Interviewer: An arginine on a helix of our target, an MGMT family protein, meets both chains of an antibody Fv.

The target: MKRPFSPDTPPTRYDREDFRRQVYQVVRAIPRGRVLSYGGIARLIGHPSRARAVGTALKNAPEGIPCHRVVDSRGRIVPGWPRQRELLEGEGVRFSDEVRVDMRRCAWDFDQE

The starting Fv: VH: QVQLQESGPGLVKPSETLSLTCTVSGFSVSVDFWHWVRQAPGKGLEWLGVIYSVKRAYYNTPFTSRLTISVDTSKNQFSLKLSSVTAADTAVYYCARGDAHGLSHWGQGTLVTVSS VL: EIVLTQSPDFQSVTPKEKVTITCRASQSVDTNLHWYQQKPDQSPKLLIKHASKLNSGIPSRFSGSGSGTDFTLTINSLEAEDAATYYCQQDYDPQVTFGQGTKLEIK

Modelled complex:
Amino acid sequence: MKRPFSPDTPPTRYDREDFRRQVYQVVRAIPRGRVLSYGGIARLIGHPSRARAVGTALKNAPEGIPCHRVVDSRGRIVPGWPRQRELLEGEGVRFSDEVRVDMRRCAWDFDQE
Amino acid sequence: QVQLQESGPGLVKPSETLSLTCTVSGFSVSVDFWHWVRQAPGKGLEWLGVIYSVKRAYYNTPFTSRLTISVDTSKNQFSLKLSSVTAADTAVYYCARGDAHGLSHWGQGTLVTVSS
Amino acid sequence: EIVLTQSPDFQSVTPKEKVTITCRASQSVDTNLHWYQQKPDQSPKLLIKHASKLNSGIPSRFSGSGSGTDFTLTINSLEAEDAATYYCQQDYDPQVTFGQGTKLEIK
């Protein structure tokens, strides 16, 4: 059985706050009309296994963070947030079905820069 | 308290590179968003670009071929290089700290004159 | 590019009057709009953040309102030290833009 925690490596408050700040910085950099996935953000900040923690950080985002530009890896918007589709369509984002962004057209390709 | 100070040459010859440094004190340059804004004499504010702590820079479209913004975390500084300058680049240059709440802290500004 | 158009460009005002400055965005910026004051030979100073929130240390005679495309800065009882140029700024997109400015002078 693997050990989920080691007594000599507890998480620090600084590391969690730094992770949240990095999430918000990446999300604010997403251009209008583009989207990025939770996993894409996690990779950009050097924590590719922490896509779920990205989602948690965005639930508590300060005012002004464009959380509507974040979707899952298949382009799915947040269930029960119809405003998200409105905001994305107002920015020119194309949808491939009722709840999914056309990721081929609209995903922000951070690696090309 | 957070303070920003611009430094660099006040006179640059046409076609050369304008190079400025912003020194940040009281806050880490590795956190938040670091902007350059300029103001030509008698004119309004013109945003030049921003660098994020993930080492990404976003430049105002007319400047994308001439402008580089970079960070030196060891000195707690960020910098601007604007190549191929002309008289039209004569302005007061400000550095500013941005967060989720606008541009909260500004340097004093430094006048750069582009002249032969 | 999101263009911010301020009105008026210039206004000569009497102390104690209420002053209204508008900022119109070419497309929605939601509430990602901020207001700055710049006095002659000084750096800009953040007044209002997120359309309506007073920045720390700013007198309560300043207020902001609006969302989407239409925004207003109000100075409820003008004081002599409020003579300055005022700018709106959006950061809804990473391509940040400023309005052209509104200069207030005292009569």

How should I read the variants?

Designer: All structures and outcomes here are predictions, untested by experiment. That arginine is R28. Target residues have no prefix, while H: and L: mark the heavy and light chains, numbered sequentially rather than by an antibody scheme. Each variant is compared with the parent sequence, the best so far.

Interviewer: H:Y52 in CDR-H2 rests against A29. What does H:Y52W do?

Designer: Predicted binding is weaker. The variant has no reliable pose, so it is only an inference that the larger ring fits poorly against this helix.

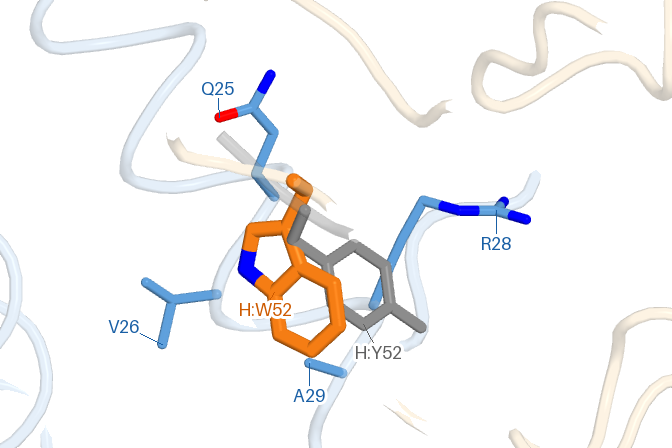
H:Y52W overlaid on the parent's pose near Q25, V26, R28 and A29, with the old side chain gray, the new one orange and target residues blue. In every panel, a dashed line is a polar contact in that particular model; the text goes by what most predictions agree on, which may be fewer bonds.

Interviewer: And H:Y52R, at the same contact with A29?

Designer: It too is predicted to impair binding. The pose is again uncertain, but a flexible, charged side chain may be a poor substitute for tyrosine's flat ring.

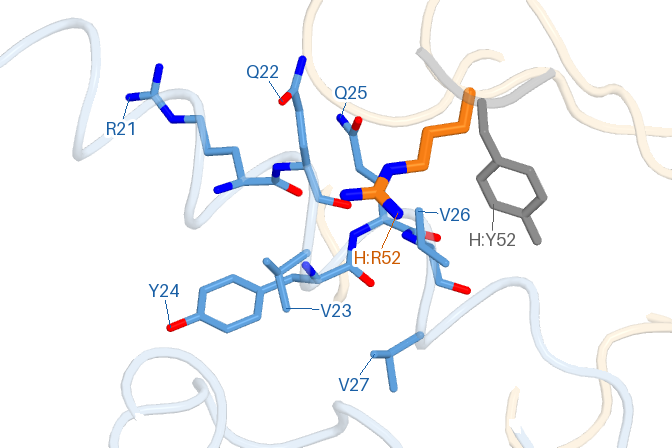
H:Y52R overlaid on the parent's pose, with target residues R21 through V27.

Interviewer: L:P94 in CDR-L3 lies against A29, I30 and P31. What about L:P94Q?

Designer: Predicted affinity is lower. The new contacts cannot be assigned with confidence. Proline restricts the backbone, so glutamine may loosen the loop.

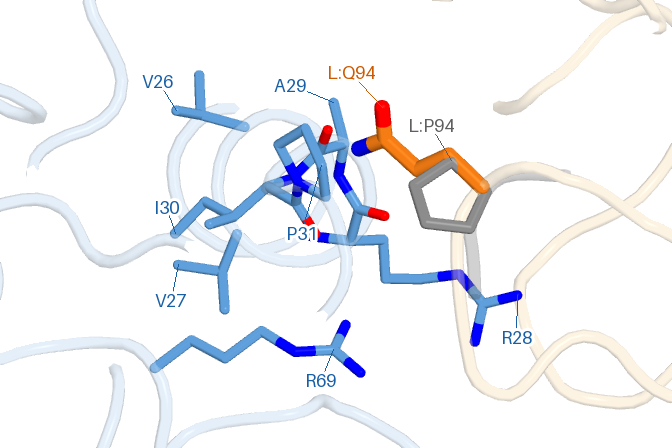
L:P94Q overlaid on the parent's pose, with target residues V26 through P31 and R69.

Interviewer: How does L:P94L fare against that patch?

Designer: It also weakens predicted binding, with no dependable pose. Since polar and nonpolar replacements both fall short, proline's shape or rigidity probably matters.

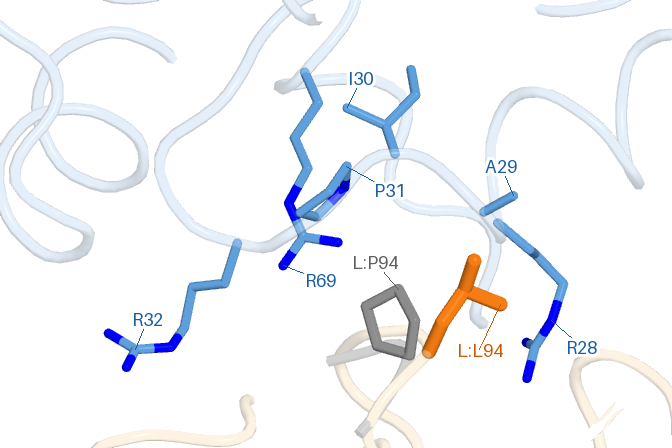
L:P94L overlaid on the parent's pose, with target residues R28 through R32 and R69.

Interviewer: H:V54 in CDR-H2 just grazes V26, I45 and F110. What happens with H:V54I?

Designer: Predicted affinity is much higher, and this becomes the parent sequence. Isoleucine settles against V26 and F110. H:Y52 gains contact with Q25 and a hydrogen bond to the R28 backbone, and the H:S53 backbone bonds to Q25, although H:R56 loses its bond to the F110 backbone. The extra carbon may help seat the whole loop.

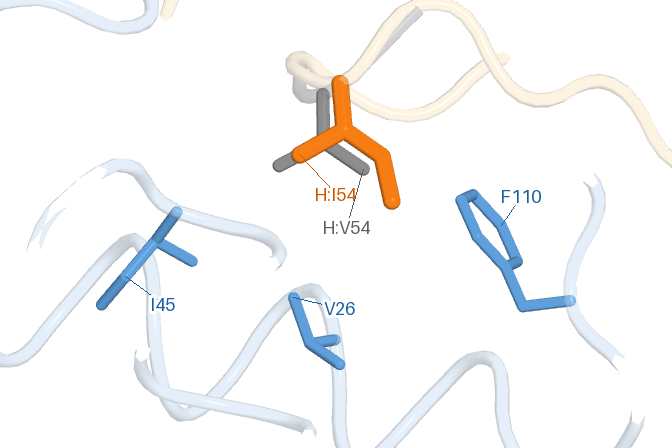
H:V54I with target residues V26, I45 and F110.

Interviewer: Nearby, H:R56 still leans on F110. What does H:R56I bring?

Designer: It is predicted to improve binding and is carried forward. Isoleucine contacts F5 and A29, and H:I54 reaches Q25, while the H:D99 backbone loses a hydrogen bond to R28. A compact hydrophobic side chain plausibly suits these nonpolar neighbors better than a charged one.

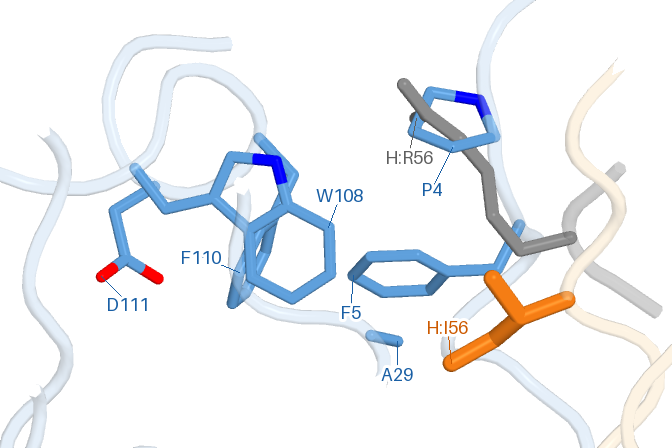
H:R56I with target residues P4, F5, A29, W108, F110 and D111.

Interviewer: H:V31 in CDR-H1 touches R21. What about H:V31L?

Designer: Predicted binding is stronger, so leucine joins the parent sequence. It also touches R21, while the H:D32 backbone bond to Q25, the H:Y52 bond to R28 and the H:I54 contact with Q25 disappear. Leucine may fit better along the arginine's hydrocarbon stem, but the contacts alone don't explain the gain.

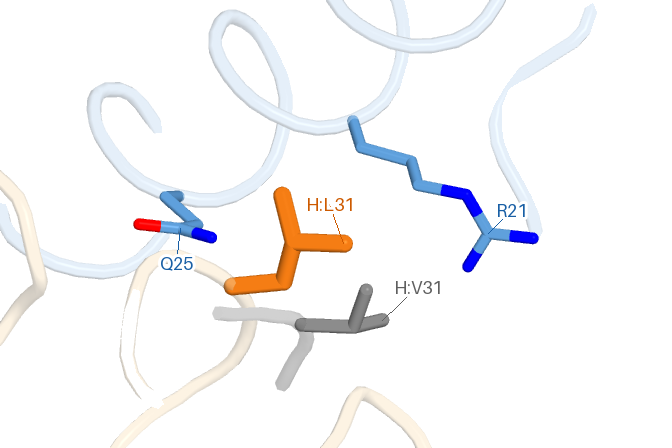
H:V31L with target residues R21 and Q25.

Interviewer: L:Y92 in CDR-L3 nestles against R32, H68 and E91, hydrogen bonding to E91 and, through its backbone, to R69. What follows from L:Y92H?

Designer: Predicted affinity is far lower. Histidine keeps those hydrogen bonds but loses the packing. Among other shifts, H:A100 leaves P62 and L:N32 loses its bond to G64. Tyrosine's broader ring seems to supply something the bonds cannot.

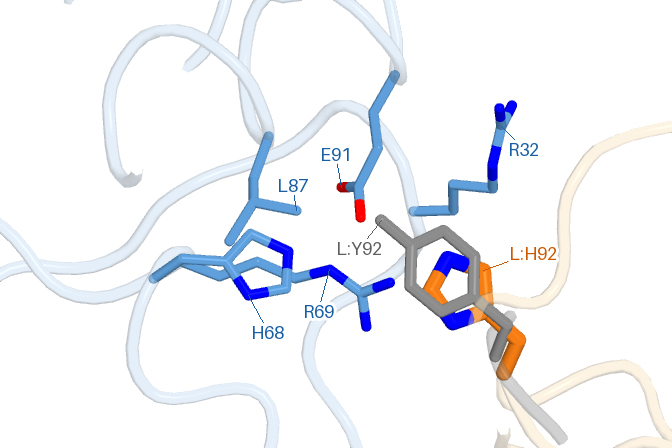
L:Y92H with target residues R32, H68, R69, L87 and E91.

Interviewer: H:D32 in CDR-H1 now only brushes Q25. How does H:D32S fare?

Designer: It is predicted to impair binding severely. Serine makes no lasting contact, and the Fv adopts a different pose. Aspartate may support the loop's shape or complement the nearby target arginines, though its faint contact doesn't establish either.

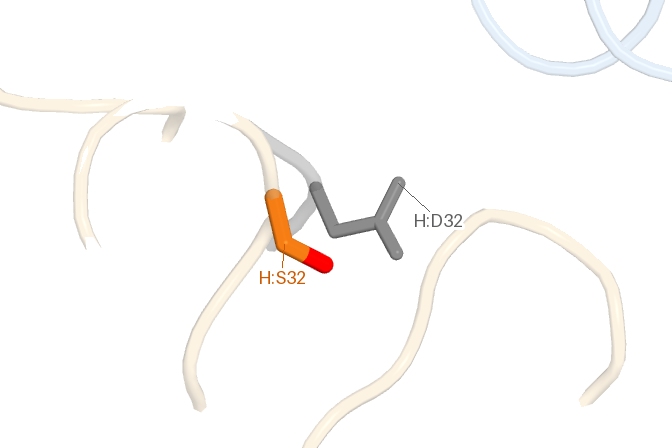
H:D32S with the parent overlaid on the new pose and no target residue near enough to draw.

Interviewer: L:D93 in CDR-L3 lies against R32 and hydrogen bonds to its backbone. What about L:D93G?

Designer: Predicted binding is much weaker. Glycine scarcely reaches R32 and R69, although L:I2 picks up contact with R32. Removing the side chain probably costs both an anchor and some loop rigidity.

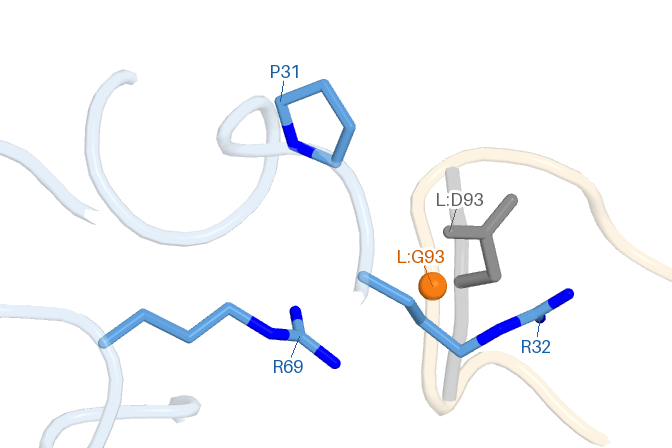
L:D93G with target residues P31, R32 and R69.

Interviewer: L:N32 in CDR-L1 hydrogen bonds to the G64 backbone. What does L:N32D do?

Designer: It lowers predicted affinity sharply. The pose changes, with aspartate forming a salt bridge to R21. Asparagine's amide can donate a hydrogen bond and a carboxylate cannot, which may explain why the original arrangement gives way.

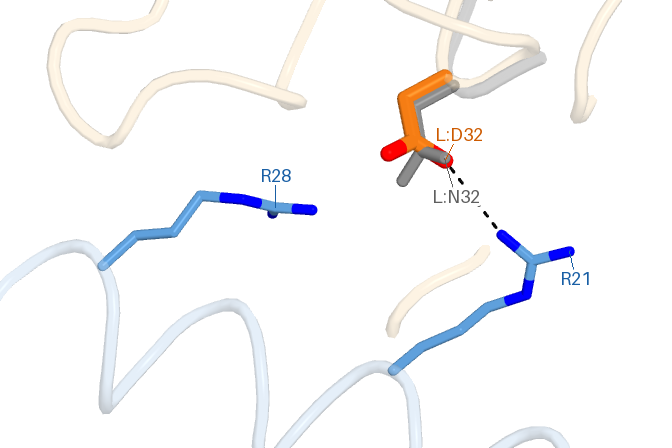
L:N32D with the parent overlaid on the new pose, beside target residues R21 and R28.

Interviewer: Back at H:L31, which rests on R21, what happens with H:L31Q?

Designer: Binding is predicted to be weaker. Glutamine only skims R21 and Q25, and H:A100 loses contact with P62. Taken with valine, this suggests the position favors a nonpolar side chain with leucine's reach.

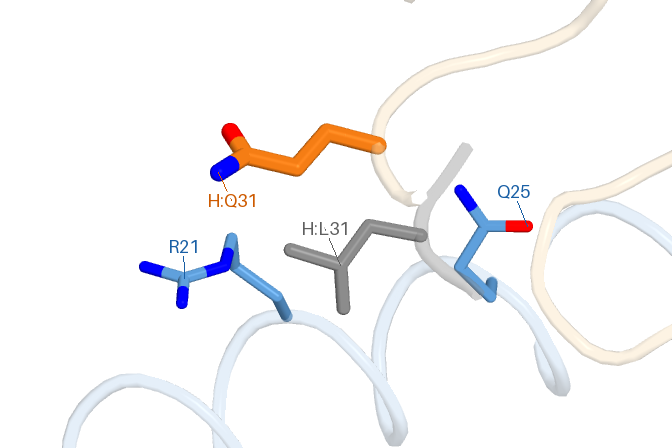
H:L31Q with target residues R21 and Q25.

Interviewer: And L:Y92N, replacing the ring that meets R32, H68 and E91?

Designer: Predicted binding is far weaker. Asparagine retains just the backbone bond to R69. L:T31 gains a hydrogen bond to E63, but H:A100 parts from P62, L:N32 from G64, and L:D30 from its salt bridge with R83. As with histidine, a smaller side chain appears to unsettle the wider interface.

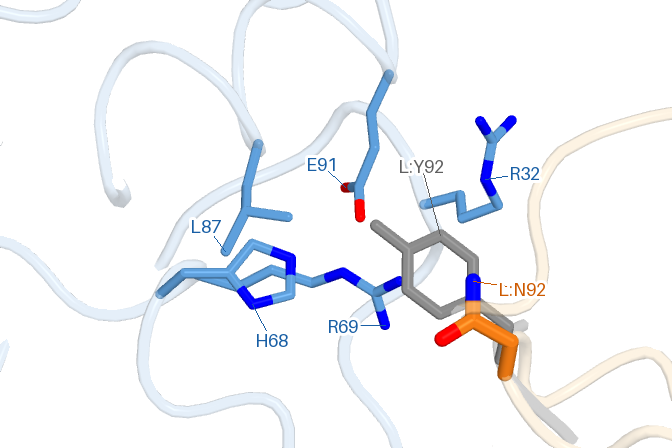
L:Y92N with target residues R32, H68, R69, L87 and E91.

Interviewer: H:Y58 in CDR-H2 presses against A29 and hydrogen bonds to its backbone. What about H:Y58M?

Designer: Predicted affinity drops steeply. Methionine makes only glancing contact with A29, probably because it has neither the flat ring for packing nor the hydroxyl for bonding.

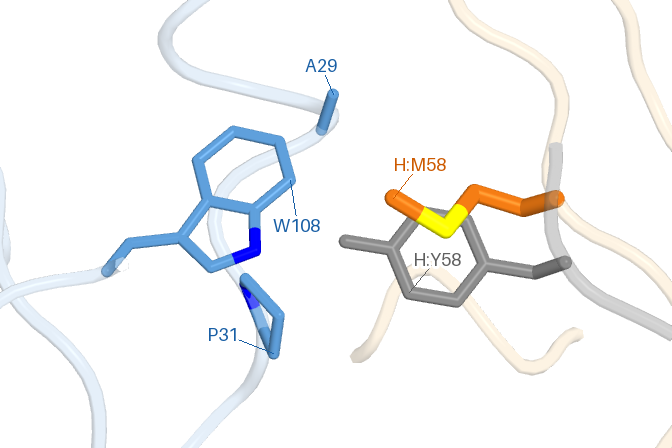
H:Y58M with target residues A29, P31 and W108.

Interviewer: H:I54 sits against V26. How does H:I54H compare?

Designer: Predicted binding is about the same, and isoleucine stays. Histidine has no persistent contact, and H:S53 loses its bonds to Q25. However, the H:D32 backbone bonds to Q25, H:F33 meets Y24 and H:I56 meets A29. These shifts may compensate, so direct packing at this position doesn't appear essential.

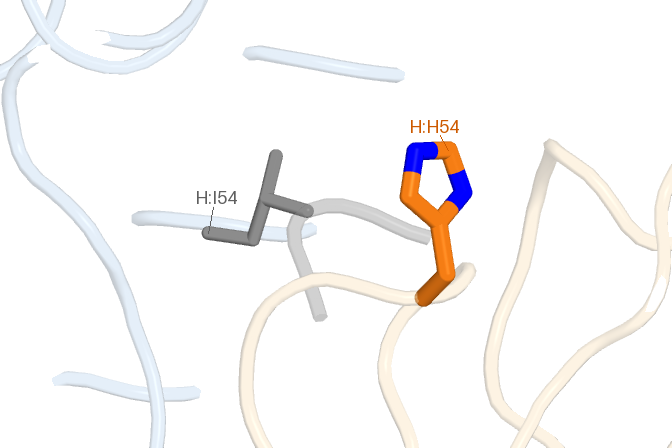
H:I54H with the parent overlaid on the new pose and no target residue near enough to draw.

Interviewer: H:H101 in CDR-H3 is in marginal contact with E63. What does H:H101Q do?

Designer: It leaves predicted affinity essentially unchanged, so the parent sequence stands. Glutamine hydrogen bonds to the E63 backbone and the L:D91 backbone bonds to R28, while H:A100 leaves P62. The gains and the loss may cancel.

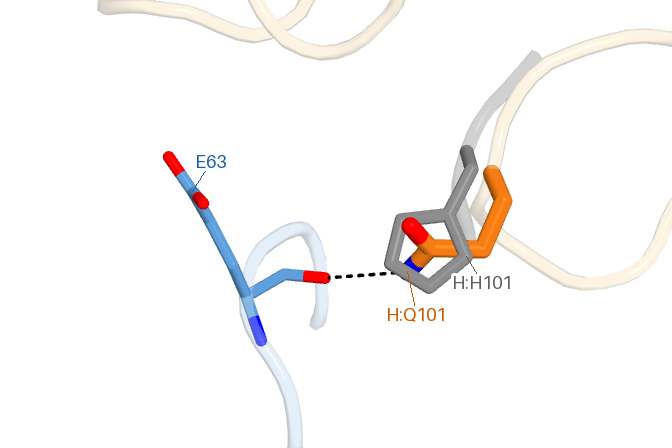
H:H101Q with target residue E63.

Interviewer: And H:H101D, replacing that same histidine beside E63?

Designer: Predicted affinity is higher, and the substitution is kept. Aspartate holds no stable contact with the target. H:Y52 regains its bond to the R28 backbone, and H:I56 loses contact with F110. Local contacts don't explain why an acid helps near a glutamate, so the effect may be indirect, perhaps through loop shape.

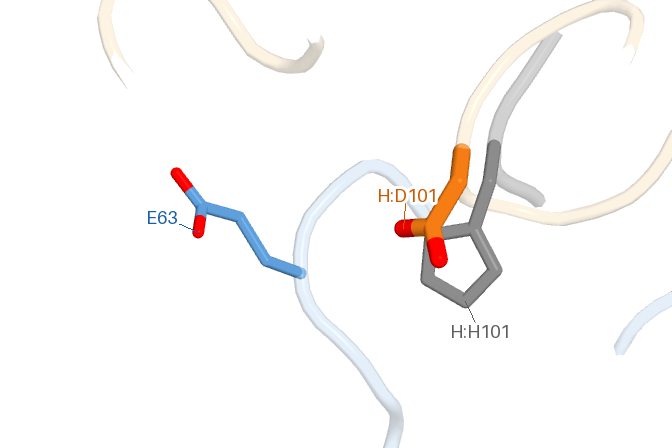
H:H101D with target residue E63.

Interviewer: H:S53 in CDR-H2 hydrogen bonds to Q25 through both side chain and backbone. What about H:S53A?

Designer: Predicted binding hardly changes, and serine remains. Alanine preserves the backbone bond, suggesting that the hydroxyl adds little.

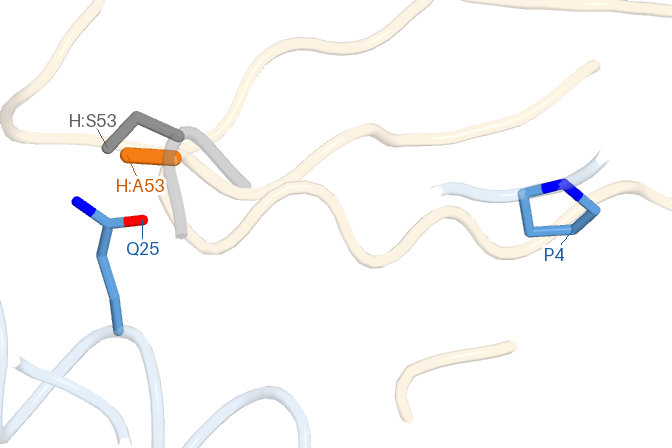
H:S53A with target residues P4 and Q25.

Interviewer: Which design comes out best overall?

Designer: The one carrying H:V31L, H:V54I, H:R56I and H:H101D, with the light chain unchanged. Its predicted binding is far stronger than the starting Fv's, and its interface is modelled with confidence.

Its sequence: VH: QVQLQESGPGLVKPSETLSLTCTVSGFSVSLDFWHWVRQAPGKGLEWLGVIYSIKIAYYNTPFTSRLTISVDTSKNQFSLKLSSVTAADTAVYYCARGDADGLSHWGQGTLVTVSS VL: EIVLTQSPDFQSVTPKEKVTITCRASQSVDTNLHWYQQKPDQSPKLLIKHASKLNSGIPSRFSGSGSGTDFTLTINSLEAEDAATYYCQQDYDPQVTFGQGTKLEIK

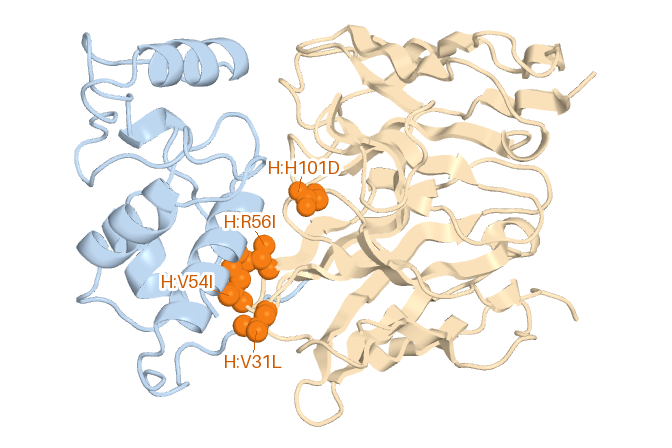
The whole final complex, with the target pale blue, the Fv pale orange and the side chains that differ from the start as orange spheres.

Interviewer: So what does this target want from a binder?

Designer: The predictions favor rings along the stretch from Q25 to R32: H:Y52 and H:Y58 around A29, L:P94 against A29 through P31, and L:Y92 among R32, H68 and E91. They also favor polar side chains that bond to the target backbone, L:N32 at G64 and L:D93 at R32, and the acid H:D32, which forms a salt bridge with R21 in the final model. H:F33 and L:D91 engage R28, though no variant tests them.

Around that core, the models prefer aliphatic side chains: H:L31 against D18 and R21, H:I56, which ends up against W108, and H:I54 against V26, where histidine does about as well. Aspartate is favored at H:101 without a direct contact, and H:53 accepts serine or alanine.

The predictions argue against replacing those tyrosines or the proline, trimming H:D32 or L:D93, putting an acid at L:32, or making H:31 polar. A new hydrogen bond or salt bridge is no assurance of higher predicted affinity when packing or the pose is lost along the way.